The target was an F5/8 type C domain-containing protein from Panheteroptera.

Target sequence: MDLINNISVSSVLNRDSKTFGKKNIIDGSSDTCWHSAEGTPQWVKFSFKEDVTIKGFEIQFQGGFAGKQCTFKNHTAHNEEEQFYSEDINGVQKFLLTKPMAGNIFSFHFETSTDFFGRIVIYGVKFLFDDS

Starting minibinder sequence: MKRIQVMLRPKEPLPEEKREKLKKLGFLKKGNWYALPVENVDSEEEALKKLREIAKEVGVKIKDPTATPLTKEQYKKLVEIAKKQ

Modelled complex:
Amino acid sequence: MDLINNISVSSVLNRDSKTFGKKNIIDGSSDTCWHSAEGTPQWVKFSFKEDVTIKGFEIQFQGGFAGKQCTFKNHTAHNEEEQFYSEDINGVQKFLLTKPMAGNIFSFHFETSTDFFGRIVIYGVKFLFDDS
Amino acid sequence: MKRIQVMLRPKEPLPEEKREKLKKLGFLKKGNWYALPVENVDSEEEALKKLREIAKEVGVKIKDPTATPLTKEQYKKLVEIAKKQ
């Protein structure tokens, strides 16, 4: 069952949502990606069908287009946020939050990018839920 | 006709000689990646083939090369940056 209700993004390269759009972030394919337009900050927002508790996440950037200074925000109730710093590599990177976040609307904010033009390219995002 | 940014990450640190060869060929270093803007290719696969040929010729072992589309304006800016380095 897909827990995610909606995904929105700050921008898409050349406004080409079919090729580079937000749906590619969770489609389970490393062959498809979200490409942002130029400039930071860039963001991705997820809404869930019901409240979840997130203990962490995995992100796969395209090397050369990674977020460097990043923030994960909880928009439900308390405006919780946590900064994280990713490496400029092609591999999947796993991040654990210092404290699980409960809610149904969350966002990633990429304040800086490793790209010359401030672009972000993401192959996939996977949330780690705290079900215990 | 397409404009593509190809990226390589050397498997091991490059000696100065090889870094200078890449620079002369128009590569831009950003962090651990070397970027090359290419044009007049039909696909990302063709652009990556050119990148691999250059890497072989210079003697650079590469890991996980990538290709990303460029607008005409982005291509021009990268070429200008490469000329100034």

All structures and binding outcomes reported here were computed, not measured.

The first step combined Q5K, L70Q and K77M, which were predicted to make the binder stick far less tightly. In the starting design, Q5 on strand 1 hydrogen-bonded to target R119, the loop residue L70 grazed that arginine, and K77 on helix 3 lay against target F117. The variant could not be placed reliably on the target. A lysine facing the arginine may have been repelled, although Q5K was not tested alone. The starting design remained the baseline.

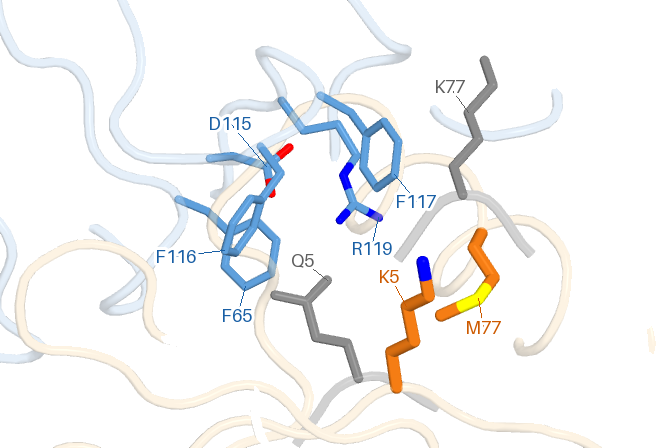
Q5K and K77M overlaid on the starting pose near target F117 and R119, with old side chains in gray, new ones in orange and target residues in blue. Dashes in these pictures mark polar contacts in a single prediction; only those that persist from model to model count as bonds in the text.

The R9V, T71V and Q74D variant was predicted to lose much of its affinity and was discarded. Binder R9 and T71 had made only marginal contact, whereas Q74 on helix 3 had hydrogen-bonded to target E38 and R119. No dependable binding mode emerged. A shorter, negatively charged side chain beside target E38 was a plausible cause.

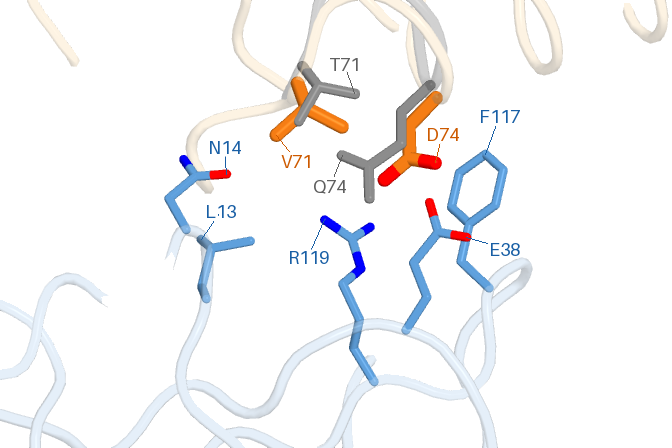
Q74D and T71V overlaid on the baseline pose near target N14, E38, F117 and R119.

The computed outcome of I81M was a gain in binding. On helix 3, isoleucine had made no consistent contact with the target, while methionine packed against target F116. Its longer, flexible side chain probably reached an aromatic surface that the branched isoleucine could not. This design became the baseline.

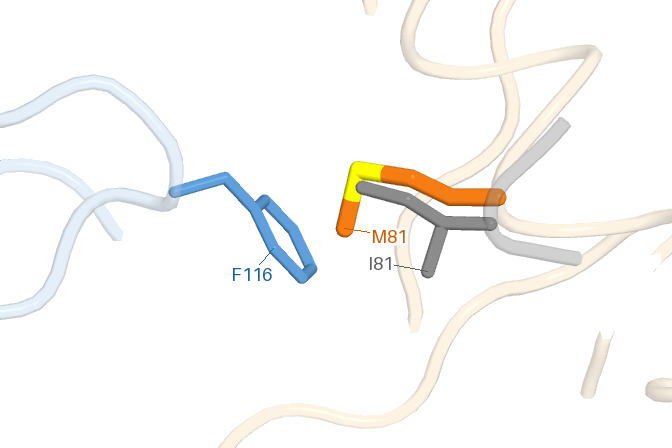
I81M beside target F116.

With Q5L and K77L, predicted affinity was severely compromised, and neither change was kept. Binder L77 preserved the contact with target F117, but L5 lost the hydrogen bond to target R119 and only brushed target F65. Hydrogen bonds from binder D64 to target N90 and from binder T68 to target Q62 also disappeared. Removal of the polar amide at position 5 seemed the likelier cause, though the pair was not separated.

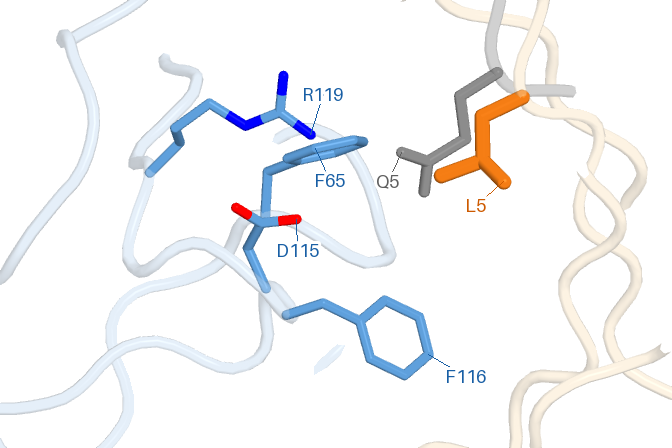
Q5L among target F65, D115, F116 and R119.

Applied to the baseline, L28I and A35E disfavored modelled binding and were dropped. Binder L28 on strand 2 and A35 on strand 3 had both rested against target F116, and neither replacement held a steady contact. Binder K30 also lost that ring. Altered branching and an added charge probably disrupted the nonpolar surface around target F116.

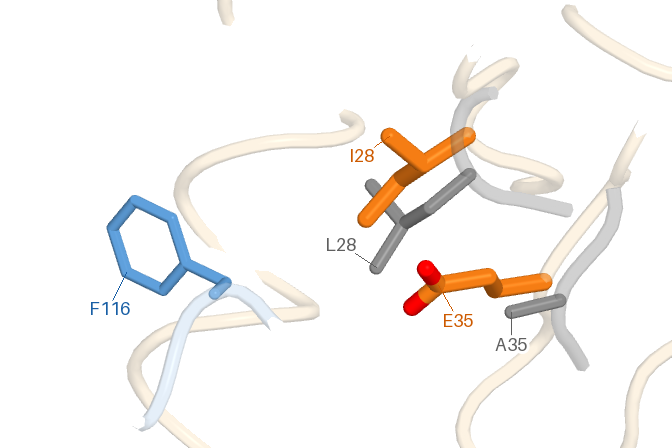
L28I and A35E around target F116.

Predicted binding after Q5E was worse than that of the baseline, so glutamine was retained. The glutamate formed a salt bridge with target R119, but it also sat near the negative charge of target D115 and no longer packed against target F65. The hydrogen bonds from binder D64 and T68 were lost too. Repulsion and these losses apparently outweighed the new ion pair.

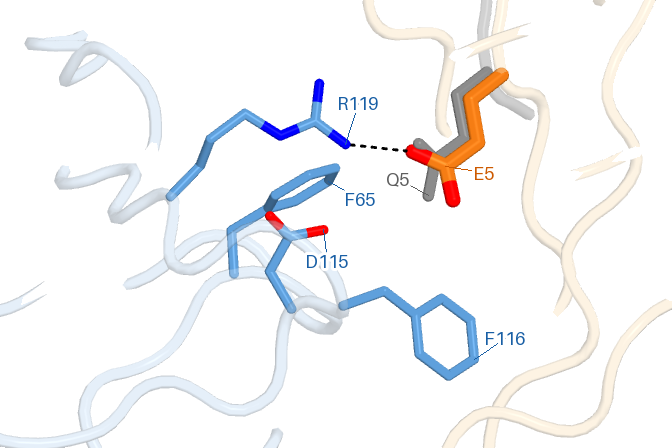
Q5E with target F65, D115, F116 and R119.

The next step paired P69F with L78E and was expected to make the binder hold far less tightly. Binder P69 on strand 4 had contacted target F20 and H35, and L78 on helix 3 had touched target F116 and F117. The variant gave no credible complex and was set aside. A carboxylate against two aromatic rings could have been costly, as could replacing the compact, rigid proline.

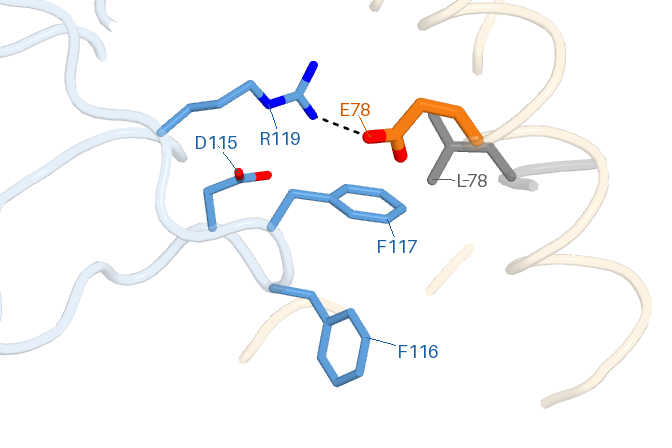
L78E near target D115, F116, F117 and R119.

The K29G and P69I variant lost a large part of its predicted affinity, leaving the baseline unchanged. Binder K29 on strand 2 had only skimmed target F116, while P69 had sat against target F20 and H35. The variant's position on the target was uncertain. Glycine may have loosened strand 2, or isoleucine may have fitted poorly in place of proline.

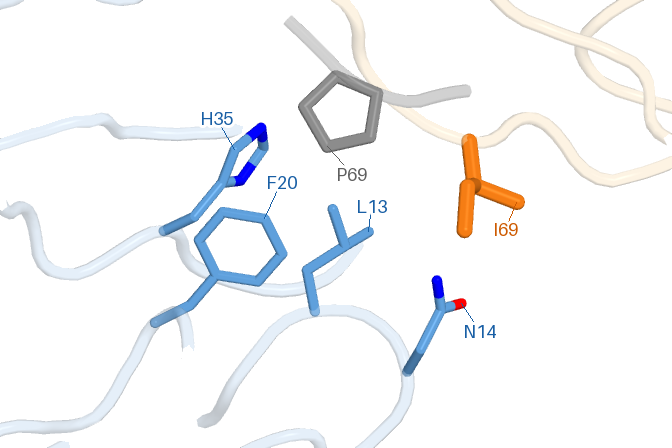
P69I near target L13, N14, F20 and H35.

The predicted outcome of T68I, on strand 4, was a loss of binding, and the change was not adopted. Isoleucine kept threonine's contacts with target H35 and F65 but could not hydrogen-bond to target Q62, which bonded to binder T66 instead. Binder M7 gained contact with target F65 as Q5 lost it, and the backbone bond from binder D64 to target N90 vanished. The extra bulk may have shifted the strand.

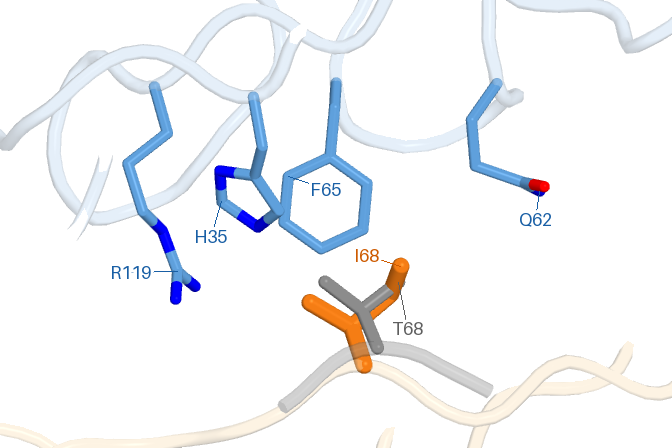
T68I among target H35, Q62, F65 and R119.

With K30E, P69G and L78F, computed affinity was badly compromised, and the baseline stood. Binder K30 on strand 2 had lain against target D115 and F116, so a glutamate there may have been repelled by the aspartate. No reliable complex was obtained, and the flexible glycine or bulkier phenylalanine could also have been responsible.

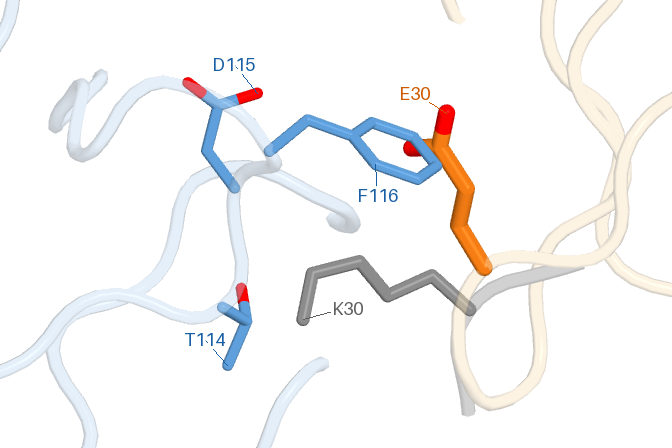
K30E overlaid on the baseline pose near target T114, D115 and F116.

Applied together, K49A and T68A favored predicted binding. Binder position 49 on helix 2 had no stable target contact before or after. Binder A68 still touched target F65 but gave up target H35 and Q62. Binder T66 hydrogen-bonded to target Q62 and M7 packed against target G64 and F65, although the bond from binder D64 was again lost. The contrast with T68I suggested that small size mattered more here than a hydroxyl, but a contribution from K49A could not be excluded. Both changes entered the baseline.

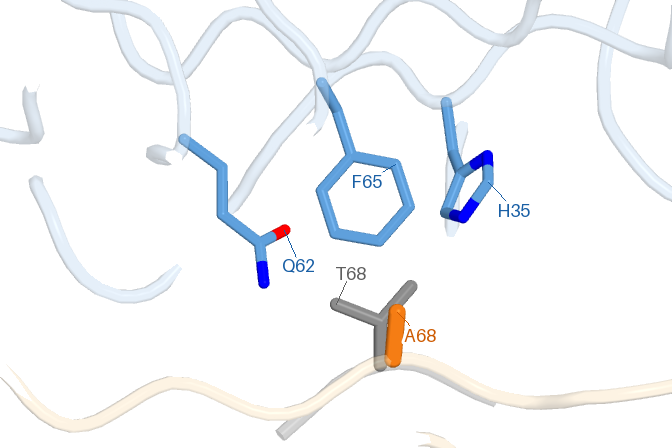
T68A beside target H35, Q62 and F65.

Modelled binding after A68L and L70F was far worse than that of the baseline, and both were rejected. Binder A68 had rested on target F65, while L70 had only brushed target F117 and R119. The variant found no trustworthy placement. Crowding at position 68 would have been consistent with T68I, though the phenylalanine may have contributed.

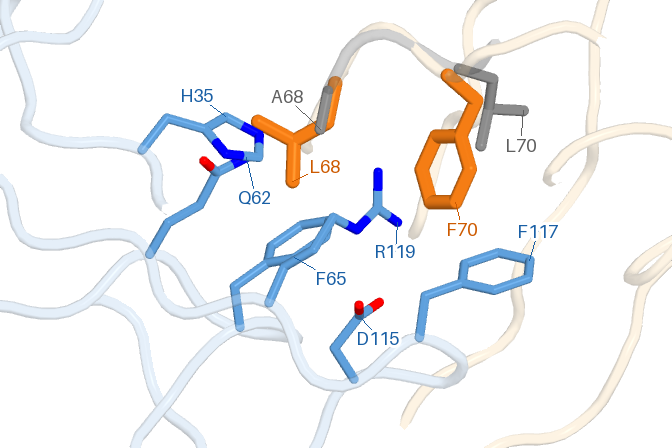
A68L and L70F overlaid on the baseline pose near target H35, F65, F117 and R119.

Put simply, A67D, L70W and Q74E were predicted to make the binder stick much less tightly, and none was kept. The backbone of binder A67 on strand 4 had hydrogen-bonded to target Q62, and binder Q74 to target E38. The new contacts could not be established. As with Q74D, an acid beside target E38 was one possible explanation.

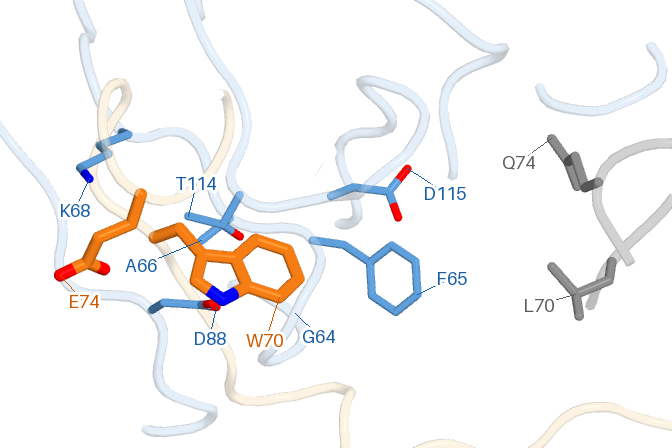
Q74E and L70W overlaid on the baseline pose, with target G64, F65, D88, T114 and D115.

The M7L, P65Q and T66N variant gained predicted affinity and became the baseline. On strand 4, binder N66 stayed against target Q62 but exchanged threonine's hydrogen bond to it for bonds to target N90 and the backbone of target G63. Binder L7 on strand 1 kept target F65 but lost G64, binder Q65 grazed target N90 as proline had, and binder A35 left target F116. The asparagine's amide may have bridged the target loops better, although its effect was not isolated.

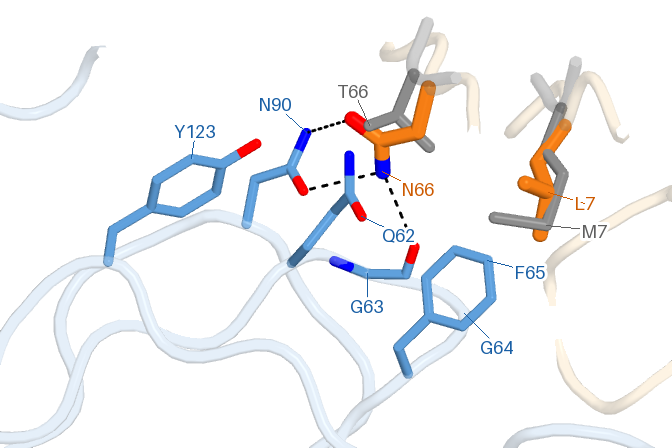
T66N and M7L among target Q62, G63, G64, F65 and N90.

The computed outcome of R9P was a large loss of binding, so arginine stayed. It had made only glancing contact with target I89, and proline made no steady contact, a difference too small to explain the result. Proline, lacking a backbone NH, may have distorted strand 1.

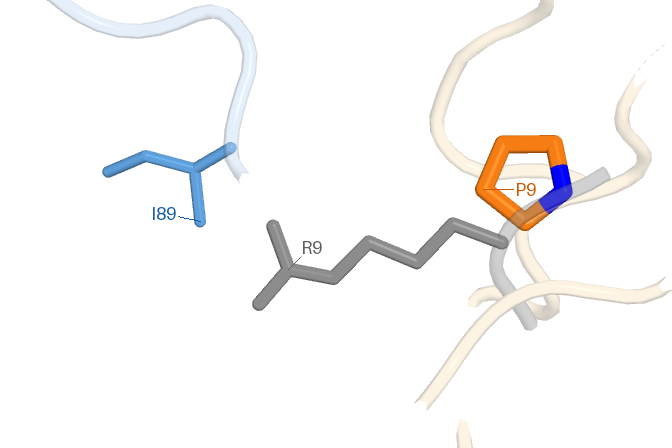
R9P near target I89.

With L28V, A67N and M81V, expected affinity was severely compromised, and the variant was discarded. Binder L28 and M81 had both touched target F116, and the A67 backbone had bonded to target Q62. No convincing complex emerged. The shorter valines may have failed to reach the ring, or asparagine may have disturbed strand 4.

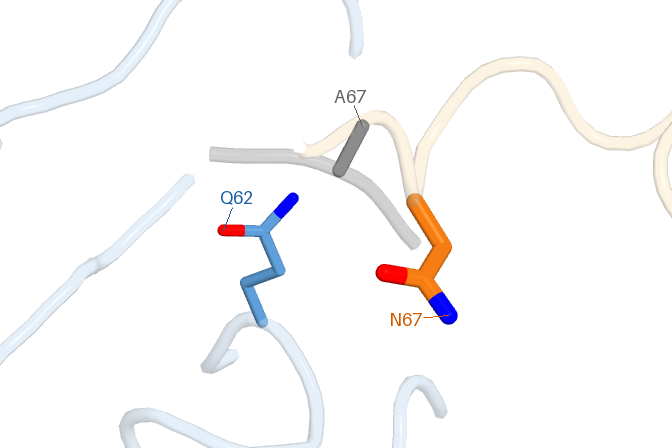
A67N overlaid on the baseline pose beside target Q62.

The best design carried M7L, K49A, P65Q, T66N, T68A and I81M. It was predicted to bind far better than the starting design, and its interface was modelled with confidence.

Final minibinder sequence: MKRIQVLLRPKEPLPEEKREKLKKLGFLKKGNWYALPVENVDSEEEALAKLREIAKEVGVKIKDQNAAPLTKEQYKKLVEMAKKQ

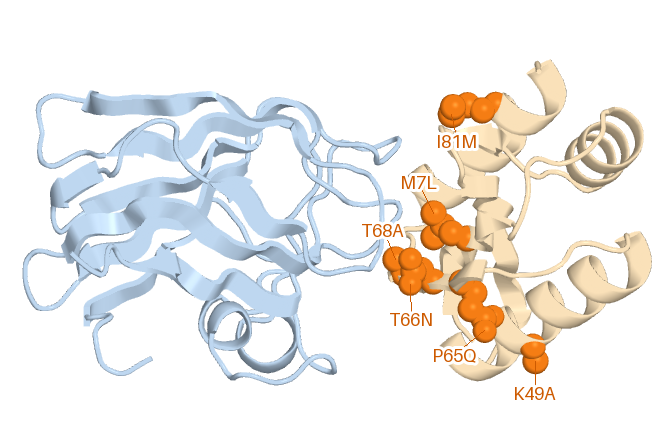
The final complex, with the target in pale blue, the binder in pale orange and the changed side chains as orange spheres.

Overall, the predictions favored nonpolar cover for the target's aromatic loop residues: binder L28, L78, M81 and the chain of K30 on target F116, binder K77 and L78 on target F117, and binder L7 and a small residue at 68 on target F65. They favored neutral amides at polar sites, with binder Q5 facing target R119, N66 facing target G63 and N90, and Q74 facing target E38. Binder W33 and the backbones of A67 and P69 added hydrogen bonds to target D88, Q62 and R119, respectively. Single changes argued against glutamate at binder position 5, proline at 9 and bulk at 68. Combined changes argued, less conclusively, against lysine or leucine at 5, acids at 30, 35, 67, 74 or 78, beta-branched side chains at 28, and replacement of P69.